# Designing a nanobody against HndB

The target is NADP-reducing hydrogenase subunit HndB, or possibly one domain of it.

Target sequence: MNLEELKAIRDKAQKDIQLRQKQARVKIVVGMGTSGIASGAREVLKAFVDEIANRNLVDVMVTQTGEKGLASQEPMIEVLEEGKPGVVYGNMSPEKAKKVVAEHIVNGNPVLEYVIETT

Starting nanobody, numbered sequentially rather than by an antibody scheme: EVQLVESGGGLVQAGGFLRLSCELRGSTISGYFMAWFRQAPGKEREFVAGMRVASIYEEFVKGRFTISRDNAKSTVYLQMSSLKPEDTAIYFCARSSPNGGYPFPDGVDYWGRGTQVTVSS

Folding the sequences together gives this model.
Amino acid sequence: MNLEELKAIRDKAQKDIQLRQKQARVKIVVGMGTSGIASGAREVLKAFVDEIANRNLVDVMVTQTGEKGLASQEPMIEVLEEGKPGVVYGNMSPEKAKKVVAEHIVNGNPVLEYVIETT
Amino acid sequence: EVQLVESGGGLVQAGGFLRLSCELRGSTISGYFMAWFRQAPGKEREFVAGMRVASIYEEFVKGRFTISRDNAKSTVYLQMSSLKPEDTAIYFCARSSPNGGYPFPDGVDYWGRGTQVTVSS
């Protein structure tokens, strides 16, 4: 492999990383305010991170935010996809997070049972 | 001996750019959640960005920073843009325990020594 080929591989990898991070297909927003954390938001976030990694879903970005919605509906997350209404899931658990990844993130089918709001 | 070595910090004007690097020596970053935290004087250490596969950002980042990794070099990067005076802090690289609570300080196996970022107005 010559120097030109090595540079091209590096440049492509850097570009692909930038595109993936700036234009992720799916963004997941996890509510991590004090009440959300008390109701298990940390465990929900970890379940998303782990399931996304186990499935090697390179086009997903996660953002943590402060207080999100009412405490009775926490832990709350929102799934955002370009050109579609946001979908807010409530009363989340690690097991429900795995189902959201499998059905909504991978297959494109919101888990209607868990939906509390669309935006 | 596992060591995280940060570099790339410095003094920069508001609106400027910096690229932080963190090299892991004595182990691998492959398969691990790698993260950047920061600590301003008098404040607690707070999460900035991390990734295993998906990237995770704290809300205050608002698209200004980008985390990336190069497994072949055992190196993690934080590309910082549109820097503000409130971004002034010591930036720490971290590798999380597999059983730890991402993305929190109590889930970190190894900390770097930190690199100072100072943003002047």

All structures and all effects on binding described here are computed predictions, not measurements.

## CDR3 and the helix around target R42 and K46

The first step makes the mutation F104I in the binder's CDR3 loop, where the phenylalanine rests against target M32 and R42. For the F104I variant, binding to the target probably deteriorates. No reliable bound structure emerges, so the contacts of the isoleucine are unknown. A flat aromatic ring can lie along methionine and arginine side chains, and a shorter, branched residue may cover them less well. The starting design remains the current lead.

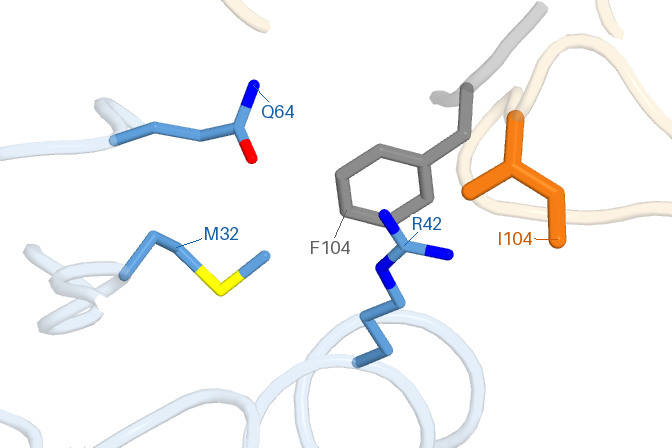
F104I is overlaid on the earlier pose beside target M32, R42 and Q64, with the old side chain gray, the new one orange and the target's residues blue. The close-ups each come from a single predicted structure, whose polar contacts are dashed; only those that persist from model to model count as bonds in the text.

The next mutation, D106S, replaces a CDR3 aspartate that forms a salt bridge with target R42. With D106S, the binder likely ranks far below the current lead, and its placement on the target becomes uncertain. Serine can form hydrogen bonds, but it is shorter than aspartate and has no charge. The result suggests that the charge pair with R42 helps to anchor the loop. D106 is retained.

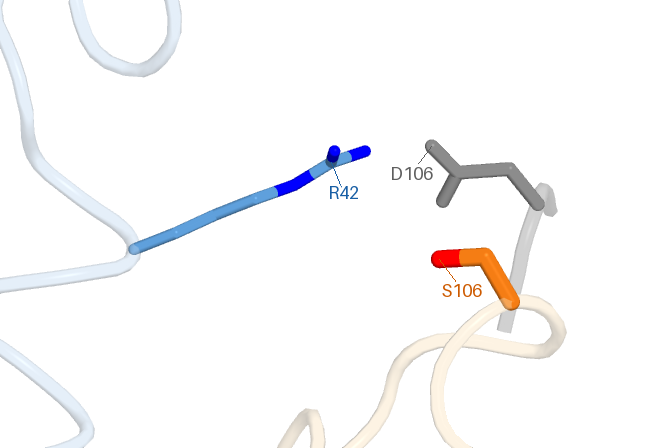
D106S is shown with target R42.

G100S adds a small polar side chain at a CDR3 position that only grazes target K46. Here predicted binding improves over the current lead. The serine also just brushes K46, so the contacts do not explain the gain. Glycine allows a backbone unusual freedom, and replacing it may help the loop settle into its bound shape. The G100S variant becomes the current lead.

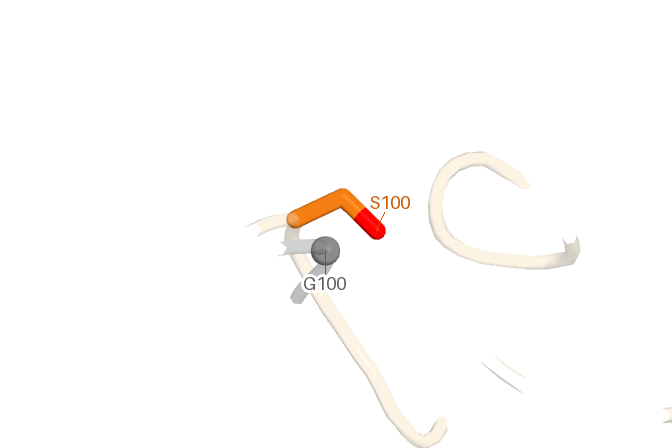
G100S is shown with the old binder overlaid on the new pose, and no target residue is near enough to be drawn.

The following step combines two mutations, R52K/Y102P. Binder R52, in CDR2, forms a salt bridge with target D50 and lies against target A53. Binder Y102 packs against target K46 and V49 and, in the current lead, forms a hydrogen bond with D50. Put simply, R52K/Y102P is predicted to make the binder stick more tightly.

The lysine preserves both the salt bridge and the contact with A53. The proline still meets K46 and V49, although the hydrogen bond is gone. A compact ring that restrains the loop may suit this helix surface, but the gain cannot be assigned to either mutation alone. Both are carried forward.

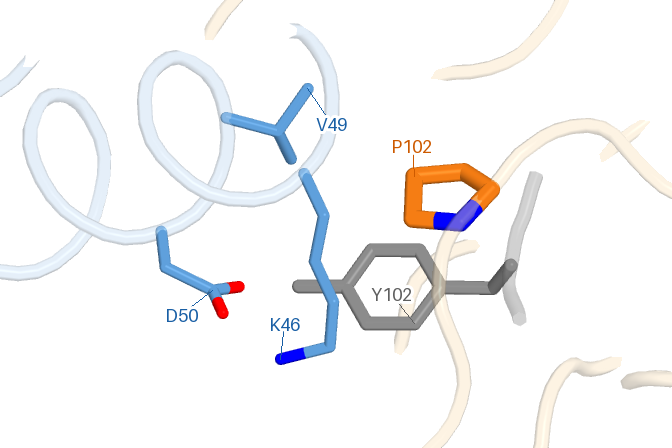
Y102P is shown with target K46, V49 and D50.

## CDR2 and the edge of the target's sheet

A54Y puts a large aromatic side chain in place of a CDR2 alanine that nestles against target I52 and V60. For the A54Y variant, binding probably deteriorates sharply, and no dependable pose is found. The alanine's methyl group sits where a target helix meets a strand, and there is probably too little room for a tyrosine. The current lead keeps A54.

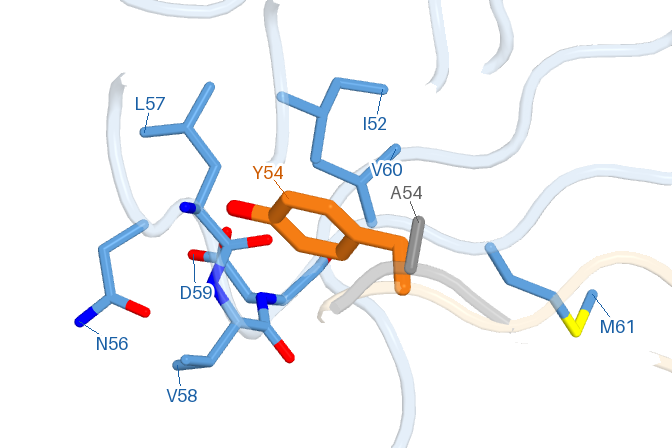
A54Y is overlaid on the earlier pose among target residues including I52, V58 and V60.

E59Q exchanges an acid for its neutral amide. Binder E59 makes a backbone-to-backbone hydrogen bond with target Q64, and it both packs against and hydrogen-bonds to target T65. With E59Q, the binder likely ranks far below the current lead. The model no longer places it with confidence. Glutamine has almost the same shape and could offer the same backbone, so the loss points to the carboxylate, perhaps as a stronger hydrogen-bond acceptor for T65. The mutation is set aside.

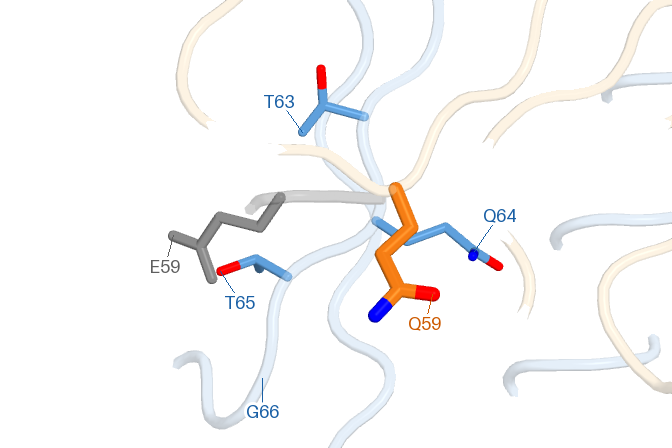
E59Q is overlaid on the earlier pose next to target T63, Q64, T65 and G66.

In I56F/N99E, one mutation falls in CDR2 and the other in CDR3. Binder I56 packs against target V49, V62 and Q64, while binder N99 has only a glancing contact with target K46. Computed binding falls steeply relative to the current lead.

The phenylalanine keeps V49 and V62, reaches target L45 and loses Q64. The glutamate barely meets K46 and forms no salt bridge, despite the opposite charges. The larger ring may disturb the fit between helix and strand, though the new charge could also be responsible. Neither mutation is kept.

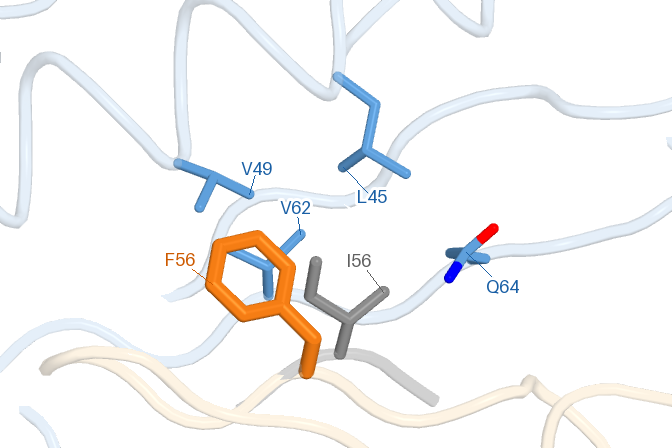
I56F is shown with target L45, V49, V62 and Q64.

V53Q/A54S makes two adjacent CDR2 residues polar. Binder V53 lies against target A53 and V58, and binder A54 against target I52 and V60. The pair is expected to make the binder stick much less tightly, and it yields no trustworthy complex. All of these target side chains are nonpolar, so an amide or hydroxyl pressed against them would probably give up water without finding a good partner. Either mutation or both could be at fault, and the current lead stands.

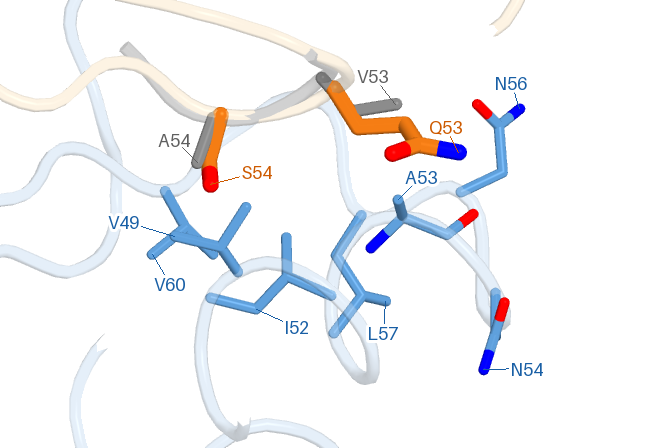
V53Q/A54S is overlaid on the earlier pose near target residues including I52, A53 and V60.

The next step is I56F/Y57N. Binder I56 contacts target V49, V62 and Q64. Binder Y57 rests on target M61, and its backbone forms hydrogen bonds with the backbone of V62 and Q64, as neighboring strands do in a sheet. For this variant, binding probably deteriorates severely, and the bound arrangement is unresolved.

Asparagine offers less surface to M61 and favors strand conformations less than tyrosine does. I56F has now appeared in two poor variants, which casts suspicion on it without isolating its effect. I56 and Y57 both stay.

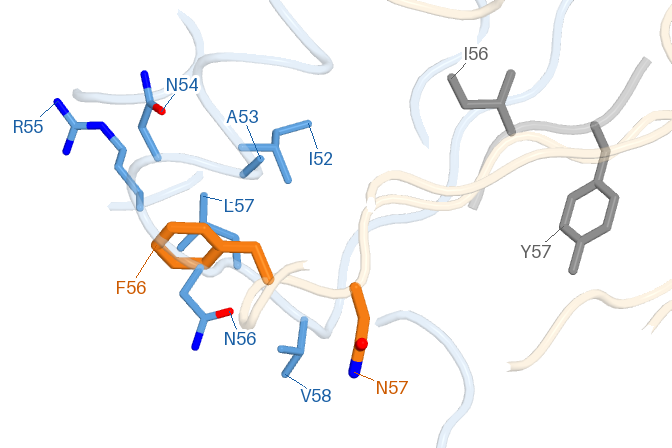
I56F/Y57N is overlaid on the earlier pose, with target I52 through V58 drawn.

## The CDR3 turn and its CDR2 neighbors

P103A removes a proline from CDR3. In the starting design this residue packs against target L45 and Q64, but in the current lead it has no consistent contact with the target. With P103A, the binder likely ranks far above the current lead.

The alanine itself only skims L45 and Q64. The informative changes lie elsewhere: binder P98 gains a backbone hydrogen bond to target K46, and binder F104 now also packs against target I37. Since the introduction of P102, the loop has carried two consecutive prolines, and relaxing one plausibly lets it seat better. A mutation can thus act through its neighbors. This variant becomes the current lead.

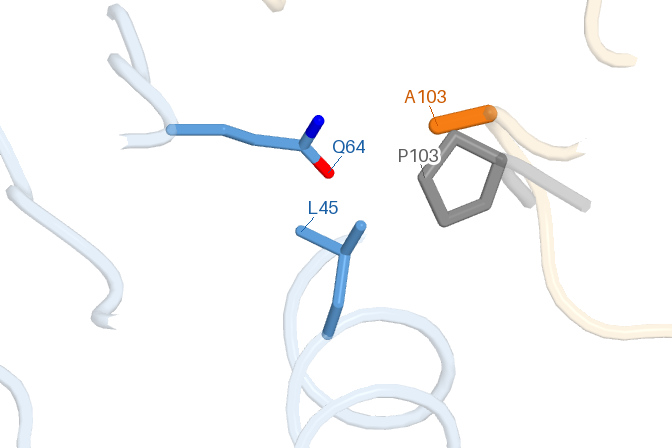
P103A is shown with target L45 and Q64.

I56L/S100P pairs a change of branching with a new proline. Binder I56 still packs against target V49, V62 and Q64, and binder S100 lightly touches target K46. Predicted binding drops far below that of the current lead, with no convincing pose. Leucine has the same volume as isoleucine but a different shape, which may matter in a close fit. Proline could equally force CDR3 out of its bound conformation. The two effects cannot be separated, and both mutations are dropped.

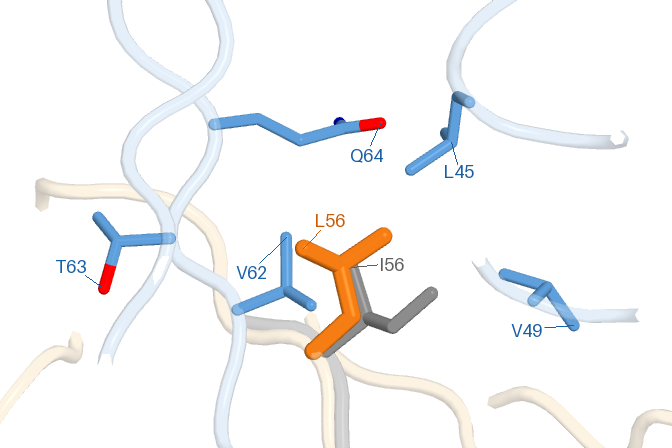
I56L/S100P is overlaid on the earlier pose, showing I56L near target L45, V49, V62, T63 and Q64.

A54W places the largest side chain at the binder position that faces target I52 and V60. This mutation is expected to make the binder stick far less tightly, and it gives no reliable bound structure. As with tyrosine, crowding is the likely cause, since a nonpolar surface rewards extra bulk only if there is space for it. A54 remains.

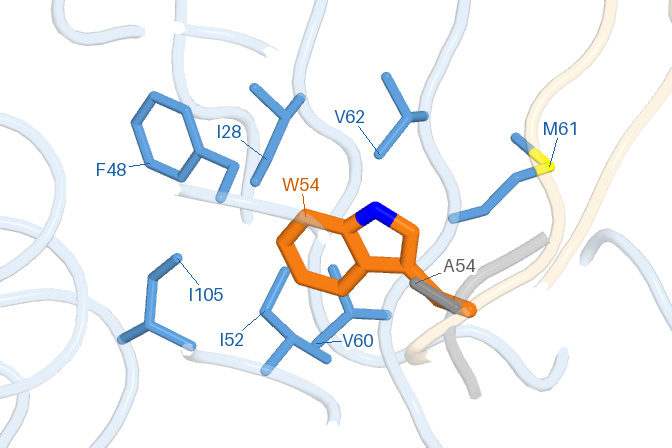
A54W is overlaid on the earlier pose among target residues including F48, I52, V60 and V62.

P102R/A103K introduces two long, positively charged residues into CDR3. Binder P102 now packs against target L45, K46 and V49, and binder A103 is in slight contact with target L45 and Q64. For the P102R/A103K variant, binding probably deteriorates greatly, and the binder's position becomes uncertain. Target R42 and K46 make this region positive already, so repulsion is a reasonable explanation. Added bulk and the loss of the proline's restraint may contribute. The current lead is unchanged.

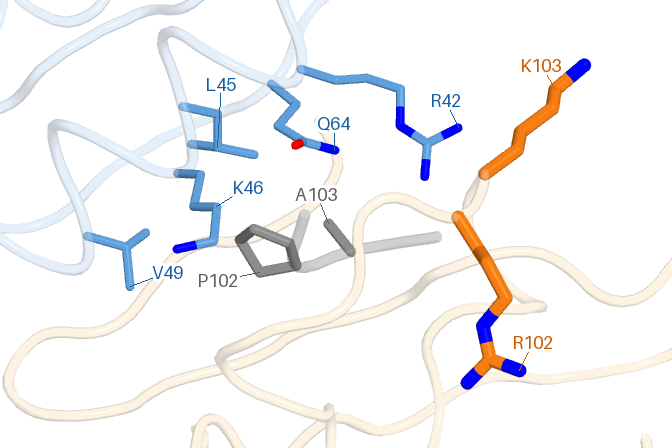
P102R/A103K is overlaid on the earlier pose beside target R42, L45, K46, V49 and Q64.

## Contacts along the target's strand and helix

E58N/S100D removes a negative charge from CDR2 and adds one to CDR3. Binder E58 forms a hydrogen bond with target Q64, and binder S100 grazes target K46. With E58N/S100D, the binder likely ranks alongside the current lead.

The shorter asparagine loses the hydrogen bond and barely reaches Q64, while the aspartate makes no more of K46 than serine does. Both positions appear fairly tolerant, although a loss at one could mask a gain at the other. With no clear advantage, the pair is not adopted.

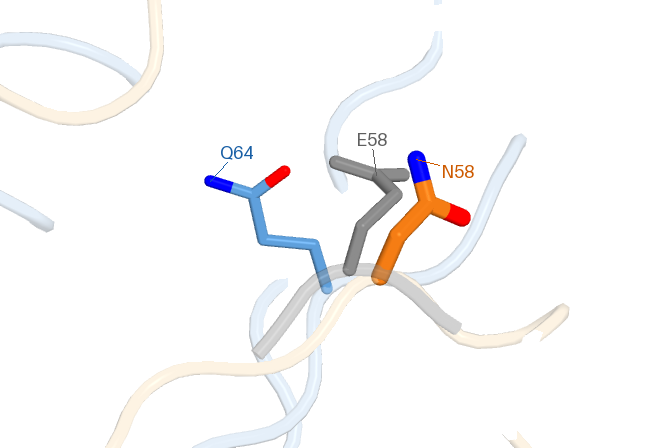
E58N is shown with target Q64.

A54I replaces the binder alanine that contacts target I52 and V60 with a branched aliphatic residue. Computed binding deteriorates sharply against the current lead, and no pose can be trusted. Isoleucine matches the nonpolar chemistry of the site, so the result strengthens the inference that size is limiting. The alanine is retained.

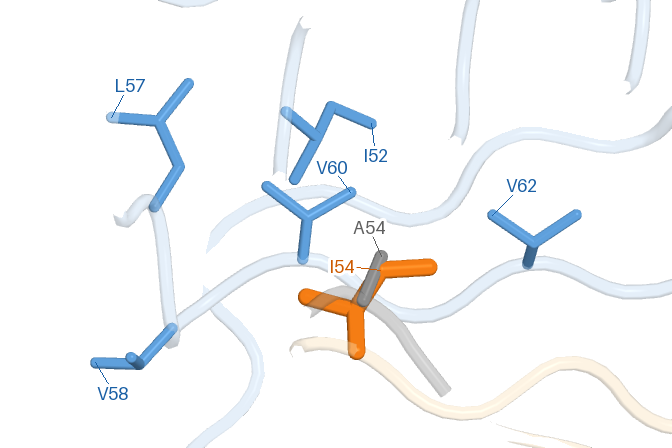
A54I is shown with target I52, L57, V58, V60 and V62.

A54P/F104Y alters both loops. Binder A54 sits against target I52 and V60, and binder F104 against target M32, I37 and R42. Together the mutations are predicted to make the binder stick much less tightly, and the complex is poorly defined. Proline is compact, but it could distort the backbone just before CDR2 pairs with the target strand. Tyrosine adds a hydroxyl that may fit badly near M32 and I37. Neither is isolated here, and neither is kept.

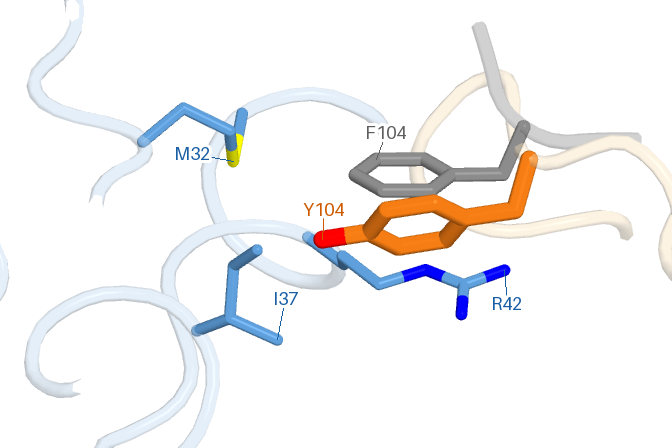
A54P/F104Y is overlaid on the earlier pose, showing F104Y beside target M32, I37 and R42.

## The resulting complex

The best design overall carries R52K/G100S/Y102P/P103A. It is predicted to bind far better than the starting nanobody, and its interface is modelled with confidence.

Final sequence: EVQLVESGGGLVQAGGFLRLSCELRGSTISGYFMAWFRQAPGKEREFVAGMKVASIYEEFVKGRFTISRDNAKSTVYLQMSSLKPEDTAIYFCARSSPNSGPAFPDGVDYWGRGTQVTVSS

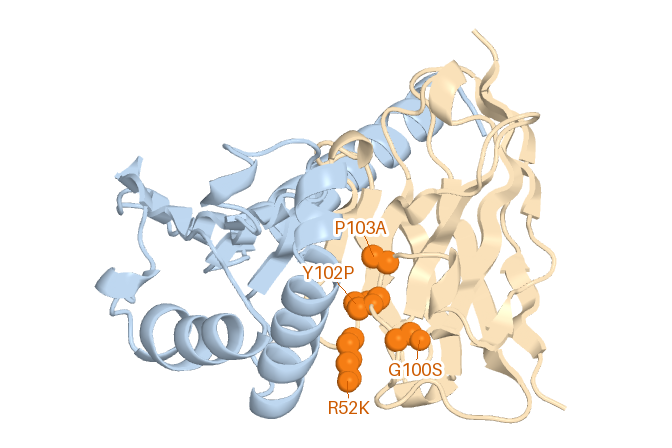
The whole final complex is shown with the target pale blue, the binder pale orange and the side chains that differ from the start as orange spheres.

## What the target asks of a binder

The predictions favor a CDR2 that pairs with the target strand, using the backbone of binder S55, Y57 and E59 against target V62 and Q64. They favor glutamate at binder position 59 for target T65, and a very small nonpolar residue at 54 for target I52 and V60. Binder V53, I56 and Y57 are best preserved, although each is changed only in combination. A positive residue at binder position 52 pairs with target D50 in both forms modelled.

In CDR3, the predictions favor aspartate at 106 opposite target R42 and phenylalanine at 104 against target M32, I37 and R42. Loop shape also seems to matter, with serine at 100, proline at 102 and alanine at 103 the preferred combination. Binder positions 58 and 100 appear to allow some polar variation. The changes to avoid are added bulk at 54, loss of the acids at 59 or 106, polar residues at 53 and 54 together, and a pair of long positive side chains at 102 and 103.